Client: My target is a bacterial HTH hxlR-type domain-containing protein: MRKTEKRSDCPISRTLDIFGDKWTLLIMRDLAFRGFQFYNEFLDSGEGIATNVLSDRLKMLEDKGIIISKKYEKLKTRKQYGLTKIGINTVPIILEMLVWGVNFDDSTIVVPEFYERFLNDKESLLKEVMTSLEEGMHKNFC

My starting nanobody, numbered sequentially rather than by an antibody scheme, is: DVQLQASGGGSVQAGGSLRLSCVASQNIFPFSTLGWYRQVPGSQRERVALIKSSKIEYAGSVEGRFTISRDNAKNSIYLQMNNLKPEDSAVYYCRAINLFDYWGQGTQVTVSS

Backbone model:
Amino acid sequence: MRKTEKRSDCPISRTLDIFGDKWTLLIMRDLAFRGFQFYNEFLDSGEGIATNVLSDRLKMLEDKGIIISKKYEKLKTRKQYGLTKIGINTVPIILEMLVWGVNFDDSTIVVPEFYERFLNDKESLLKEVMTSLEEGMHKNFC
Amino acid sequence: DVQLQASGGGSVQAGGSLRLSCVASQNIFPFSTLGWYRQVPGSQRERVALIKSSKIEYAGSVEGRFTISRDNAKNSIYLQMNNLKPEDSAVYYCRAINLFDYWGQGTQVTVSS
Repeated sequence: MRKTEKRSDCPISRTLDIFGDKWTLLIMRDLAFRGFQFYNEFLDSGEGIATNVLSDRLKMLEDKGIIISKKYEKLKTRKQYGLTKIGINTVPIILEMLVWGVNFDDSTIVVPEFYERFLNDKESLLKEVMTSLEEGMHKNFC
Repeated sequence: DVQLQASGGGSVQAGGSLRLSCVASQNIFPFSTLGWYRQVPGSQRERVALIKSSKIEYAGSVEGRFTISRDNAKNSIYLQMNNLKPEDSAVYYCRAINLFDYWGQGTQVTVSS
């Protein structure tokens, strides 16, 4: 379970209490870059997450204010998930993990145009992505 | 996964106009590099028009005749093609680029002389 007592005062250690498995940042990646909003989209993401794990991680992320949900307007029996401003702040972390992963494992696949833009024009790319995600959050959850 | 659906192709005589549309199943366009590409069988896809941030770029062969635009509220991008020439005949593909690379299935444009 990702709900643990405080291990230390180290901010990296506290971050790992949330993102210290492979699932939570993959959920954040899919919210941010694949536009996923619904449980079944995350379940079918291709990462092989089990249903009980996905449910637990979505609940934990929502309880901590990293994501939010509402009843979907077009089908009220469905939850629609989205990023909060706190959640949007994980985008720089995810993209630095991308760079690290590409350099660590040359068998990984990256979109060259996006990767080169992040390496060469990082601040502008981050501003564009995060601003766009904030606008989407305000439109969908305000 | 995200799907791009291109439409609006067809047959038109030289000098005519067509408007292509591309709709995304998810809201990914505001933060993506967006483009239209075209391909004649046996050739590589060539870039026709690109939106990168606020900058728009056109291939020299279409500049002044084609206009790319987007409507983020409708998850859509468009290509207005005016003054069409037989050499514009191709399959036209929309593309969205962020951490992932998304392509539409294409829509055929045929311009007869």

How does it sit?

Consultant: The structures and outcomes here are computed, not measured, so real binding may differ. The binder's CDR1 and CDR3 gather around the target's helical Phe33 and Arg34. Binder Asp1 forms a salt bridge with target Arg34, and binder Arg95 with target Glu113.

Client: Binder Phe31 rests against target Phe33, Val129, Ser132 and Leu133, and binder Asp101 against target Val111. With tryptophan in place of Phe31 and isoleucine in place of Asp101, is it a poorer binder?

Consultant: Yes, it is predicted to be far poorer. No reliable placement emerges, and this step cannot separate the two mutations.

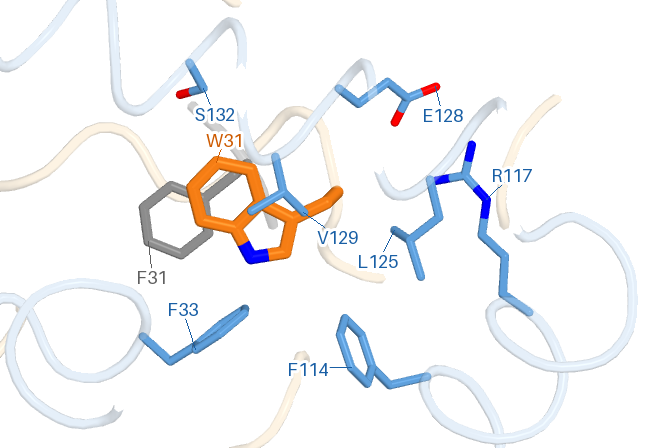
Tryptophan in place of Phe31 near target Phe33, Val129 and Ser132, with the old side chain gray, the new orange and target residues blue. These views use one predicted model apiece and draw its polar contacts as dashes; the text counts only contacts that most of the models share.

Client: In CDR3, Leu99 nestles among target Arg29, Phe33, Leu98 and Phe114. Would phenylalanine in place of Leu99 make the binder better?

Consultant: Probably not; the prediction is worse. The ring keeps those partners and also reaches target Leu95, but this largely hydrophobic pocket may suit a smaller, more flexible side chain.

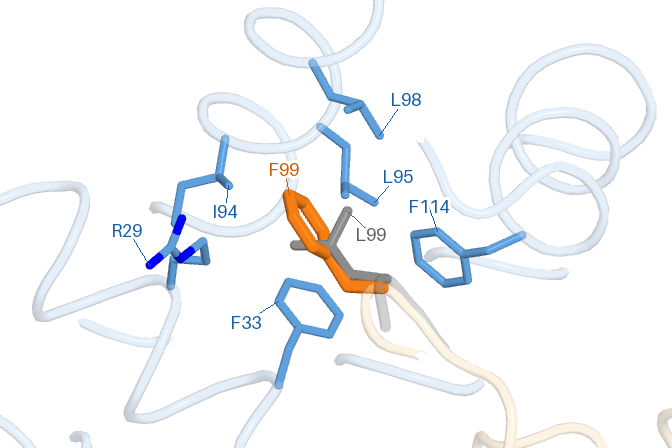
Phenylalanine in place of Leu99, with target Phe33, Leu95, Leu98 and Phe114.

Client: The binder's Thr33 only grazes target Arg117. If we put isoleucine in place of Thr33, do we lose affinity?

Consultant: No, predicted affinity is kept, so the parent sequence, our best so far, stays. The isoleucine brushes target Glu113, which binder Ile97 now also leans on. Such peripheral contacts seem to matter little.

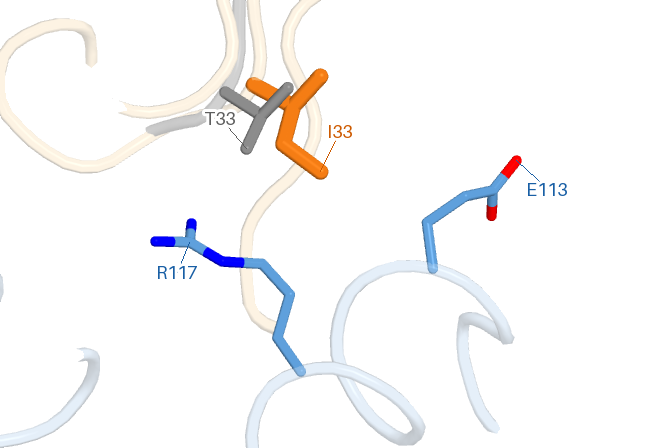
Isoleucine in place of Thr33, with target Glu113 and Arg117.

Client: Binder Asn98 and Tyr102 both hydrogen-bond to the backbone of target Phe33, and Asn98 also lies against that residue and target Phe114. Imagine tryptophan in place of Tyr102 and tyrosine in place of Asn98. How would affinity compare?

Consultant: Expect it to be far lower, with no dependable binding arrangement. Bulkier rings may disrupt those backbone bonds, though either mutation could be responsible.

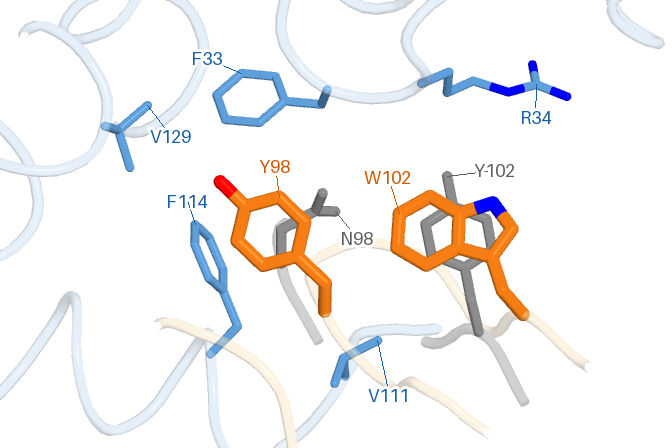
Tyrosine in place of Asn98 and tryptophan in place of Tyr102, with target Phe33, Arg34 and Phe114.

Client: Back to binder Phe31, in its patch between target Phe33 and Leu133. With only tryptophan in place of Phe31, would the binder hold on more firmly?

Consultant: No, less firmly, as modelled. Tryptophan keeps the old partners and adds target Ala32, including a backbone hydrogen bond, yet the patch apparently fits phenylalanine better. The earlier pair fared worse still, suggesting that binder Ile101 added harm there.

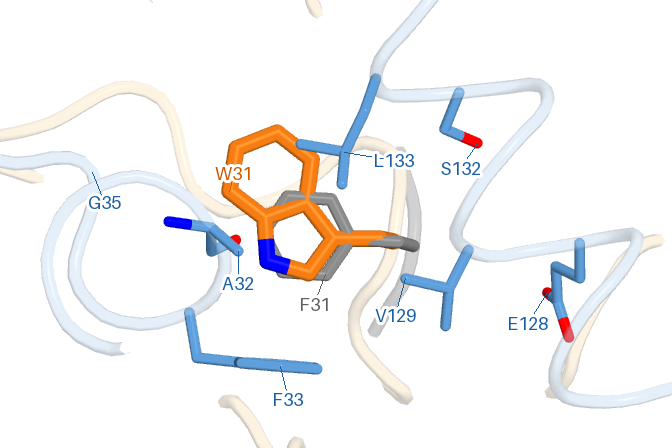
Tryptophan in place of Phe31, with target Ala32, Phe33, Val129 and Leu133.

Client: Binder Ile97 skims target Val111, Glu113 and Phe114. Does glutamate in place of Ile97 give a poorer binder than the parent sequence?

Consultant: No, a predicted equivalent, and it is not kept. The glutamate settles against target Val111 but lies near the like charge of target Glu113, so gain and cost may cancel.

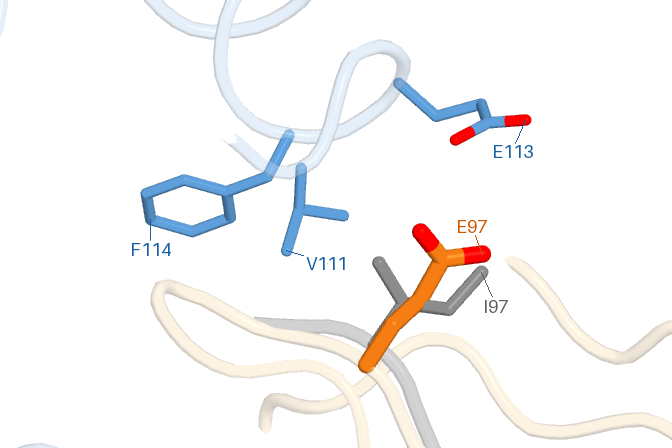
Glutamate in place of Ile97, with target Val111, Glu113 and Phe114.

Client: Binder Pro30 makes a backbone hydrogen bond with target Ser132, and binder Arg95 pairs with target Glu113. Would arginine in place of Pro30, with histidine in place of Arg95, help?

Consultant: Probably not; it looks worse. Binder Arg30 touches target Ser132 and bridges to target Glu135, but binder His95 finds no stable partner, and binder Phe31, Asn98 and Asp101 each lose a contact. The new salt bridge may not repay those losses.

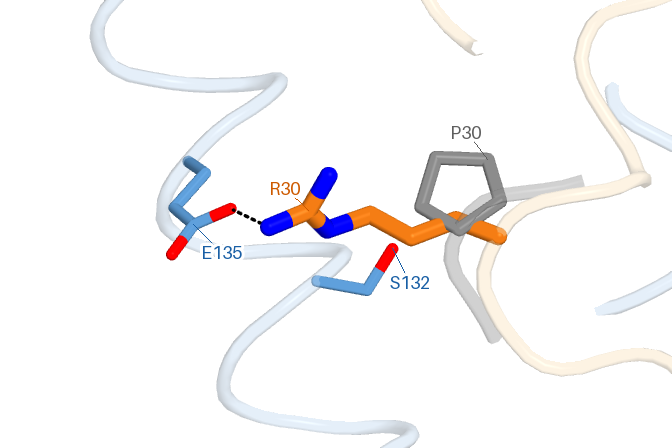
Arginine in place of Pro30, with target Ser132 and Glu135.

Client: Take binder Phe31 again, beside target Phe33 and Val129. With arginine in place of Phe31, do we lose affinity?

Consultant: Yes, predicted affinity falls. The nanobody binds differently, with the arginine against target Ser107 and Ile109 and hydrogen-bonded to the former's backbone. A charge probably suits the original greasy patch poorly.

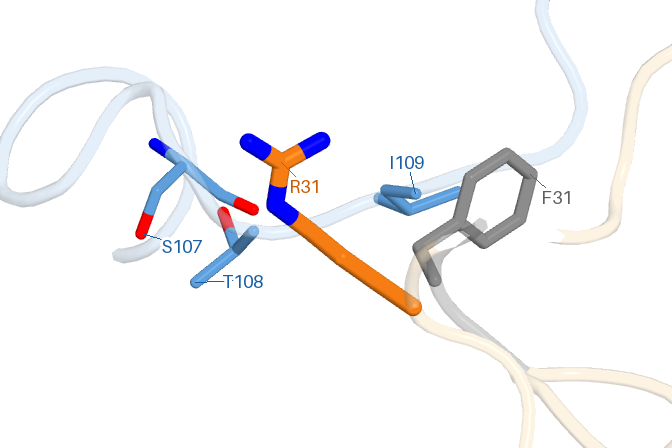
Arginine in place of Phe31, with the old binder laid onto the new pose beside target Ser107 and Ile109.

Client: Binder Tyr102 bonds to the backbone of target Phe33. How would a version with just arginine in place of Tyr102 compare?

Consultant: Its computed affinity is lower. The arginine lies against target Arg34, which loses its salt bridge to binder Asp1 and its contact with binder Ile28. Repulsion between the arginines is a likely cause, and a new hydrogen bond from binder Gln26 to target Gln37 does not compensate.

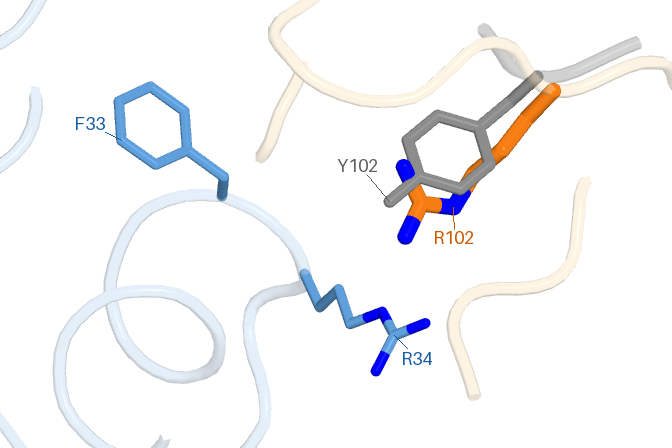
Arginine in place of Tyr102, with target Phe33 and Arg34.

Client: Binder Ile97 lies just within reach of target Val111, Glu113 and Phe114. Would lysine in place of Ile97 give a firmer hold?

Consultant: No, the predicted hold is far weaker, with no trustworthy placement. Lysine might seem a natural partner for target Glu113, yet glutamate was tolerated here. The contacts do not explain this.

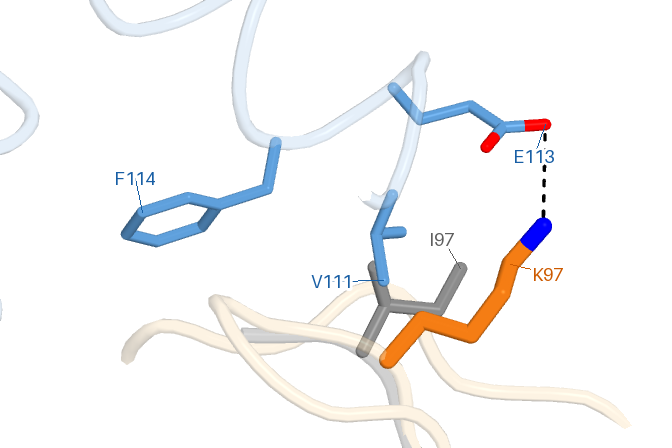
Lysine in place of Ile97, with target Val111, Glu113 and Phe114.

Client: In CDR2, Lys52 grazes target Arg117, while binder Arg95 bridges to target Glu113. With arginine in place of Lys52 and aspartate in place of Arg95, is the binder poorer?

Consultant: Yes, it is predicted to be poorer. Binder Arg52 presses against the like-charged target Arg117, and binder Asp95 has no lasting contact. The nanobody shifts, losing contacts with target Arg34 and Leu133. Either charge mismatch could contribute.

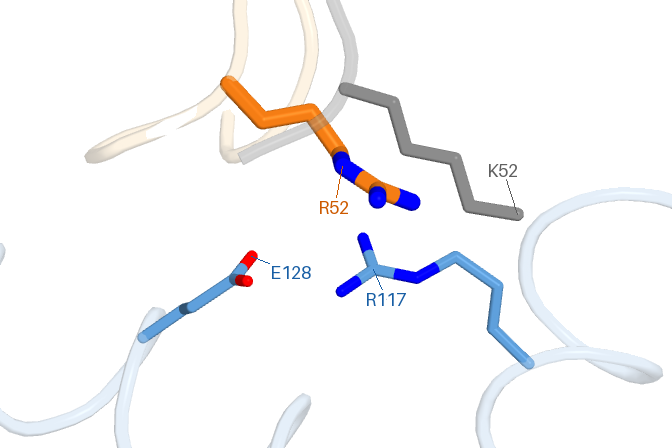
Arginine in place of Lys52, with target Arg117 and Glu128.

Client: Binder Pro30 bonds to target Ser132, and binder Asn98 to the backbone of target Phe33. Would glutamine in place of Pro30, plus tyrosine in place of Asn98, improve things?

Consultant: Probably not; the prediction is far worse. In a different binding arrangement, the glutamine just reaches target Ile109, and the tyrosine lies against target Phe33, Arg34 and Val111 without the backbone bond. Both pairs containing this tyrosine fare badly, which casts suspicion on it without isolating it.

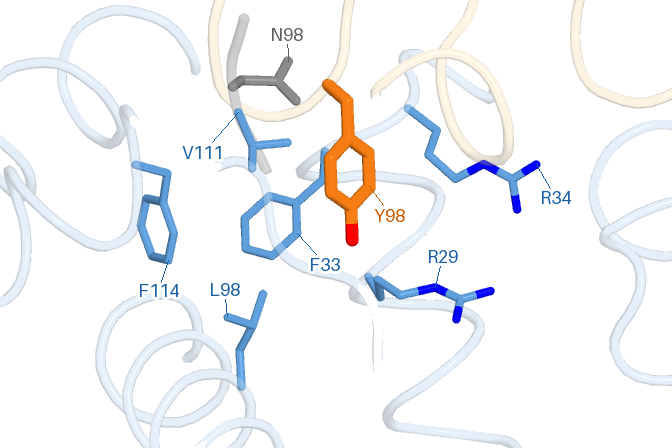
Tyrosine in place of Asn98, with target Phe33, Arg34 and Val111.

Client: The binder's Phe29, in CDR1, makes no consistent target contact. If we put proline in place of Phe29, do we lose affinity?

Consultant: No, we gain predicted affinity, and this becomes the parent sequence. The proline fits against target Phe33, Arg34 and Gly35, although binder Gln26 and Tyr102 lose their original hydrogen bonds and binder Ile28 leaves target Arg34. Proline restricts the backbone and may hold the loop in a snugger shape.

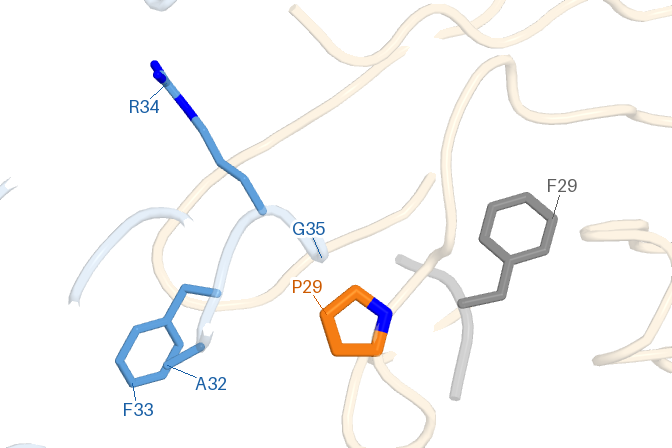
Proline in place of Phe29, with the old binder laid onto the new pose beside target Phe33, Arg34 and Gly35.

Client: Binder Leu99 still sits among target Arg29, Phe33, Leu98 and Phe114. How would phenylalanine in place of Leu99 compare on this parent sequence?

Consultant: Expected affinity is again lower. The ring once more adds target Leu95, which supports the idea that fit matters more than bulk here.

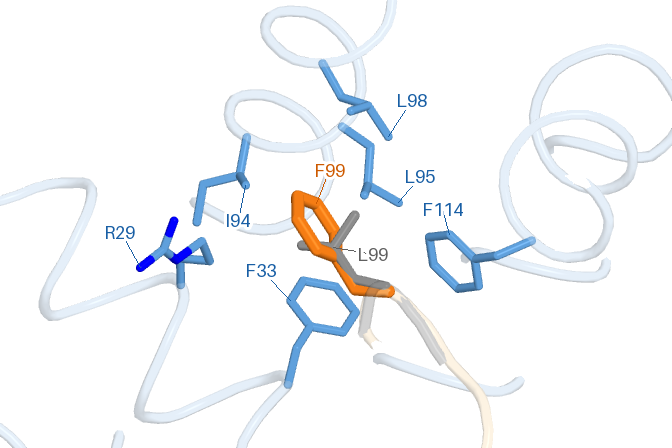
Phenylalanine in place of Leu99, with target Arg29, Phe33, Leu95 and Phe114.

Client: Binder Phe100 lies against target Arg29, Phe33 and Arg34. Would tyrosine in place of Phe100 hold on more firmly?

Consultant: No, less firmly, by prediction. Tyrosine trades close packing with target Arg29 for a hydrogen bond, and binder Asn98 stops resting on target Phe33. Accommodating the hydroxyl may disturb the loop.

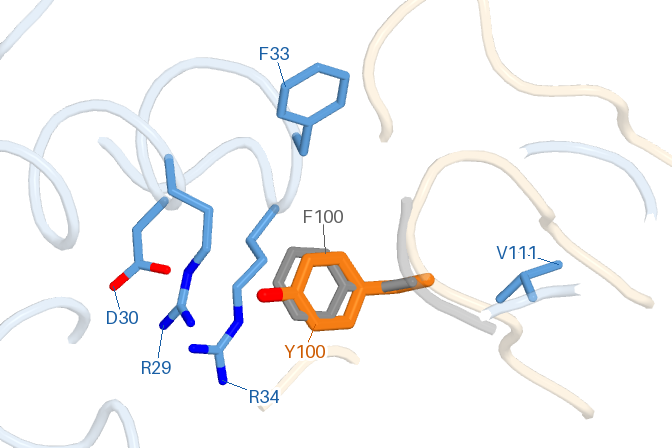
Tyrosine in place of Phe100, with target Arg29, Phe33 and Arg34.

Client: The binder's Leu34 has no regular target contact, and its Ile97 now brushes only target Val111. With valine in place of Leu34 and alanine in place of Ile97, is it a poorer binder?

Consultant: No, it is predicted to be better, and both mutations are kept. The valine stays off the target and the alanine still grazes target Val111, so contacts do not explain the gain. Smaller side chains might let the loops settle, but neither can be credited alone.

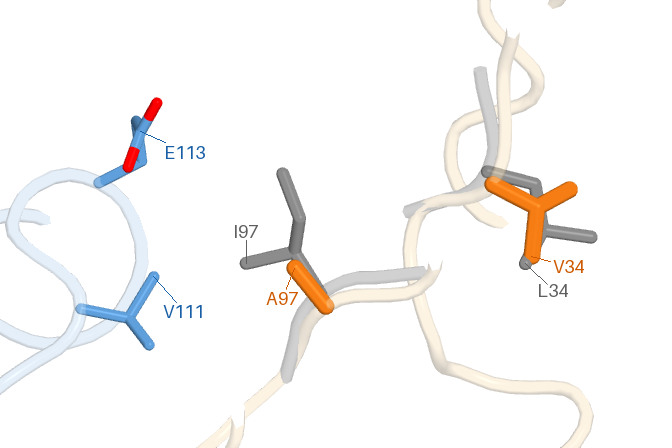
Alanine in place of Ile97 and valine in place of Leu34, with target Val111 and Glu113.

Client: Which design is best overall?

Consultant: The one carrying Pro29, Val34 and Ala97, predicted to bind far better than the start, with a confidently modelled interface: DVQLQASGGGSVQAGGSLRLSCVASQNIPPFSTVGWYRQVPGSQRERVALIKSSKIEYAGSVEGRFTISRDNAKNSIYLQMNNLKPEDSAVYYCRAANLFDYWGQGTQVTVSS

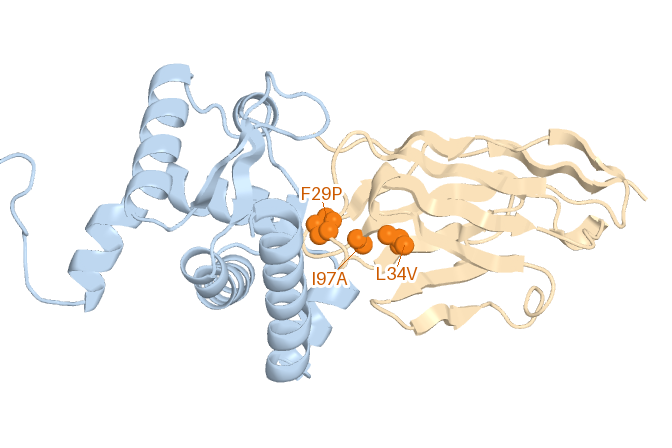
The whole final complex, with the target pale blue, the binder pale orange and side chains that differ from the start as orange spheres.

Client: What does this target want from a binder?

Consultant: The predictions favor a close fit around target Phe33 and Arg34. On the binder, that means proline at 29, phenylalanine at 31 and 100, and leucine at 99. They favor keeping binder Asn98 for its backbone hydrogen bond, Asp1 and Tyr102 as polar partners for target Arg34, and Arg95 opposite target Glu113. Smaller residues at binder positions 34 and 97 are favored together.

They disfavor larger side chains at binder positions 31, 99 and 100, even ones that add contacts, along with arginine at 31 or 102 and lysine at 97.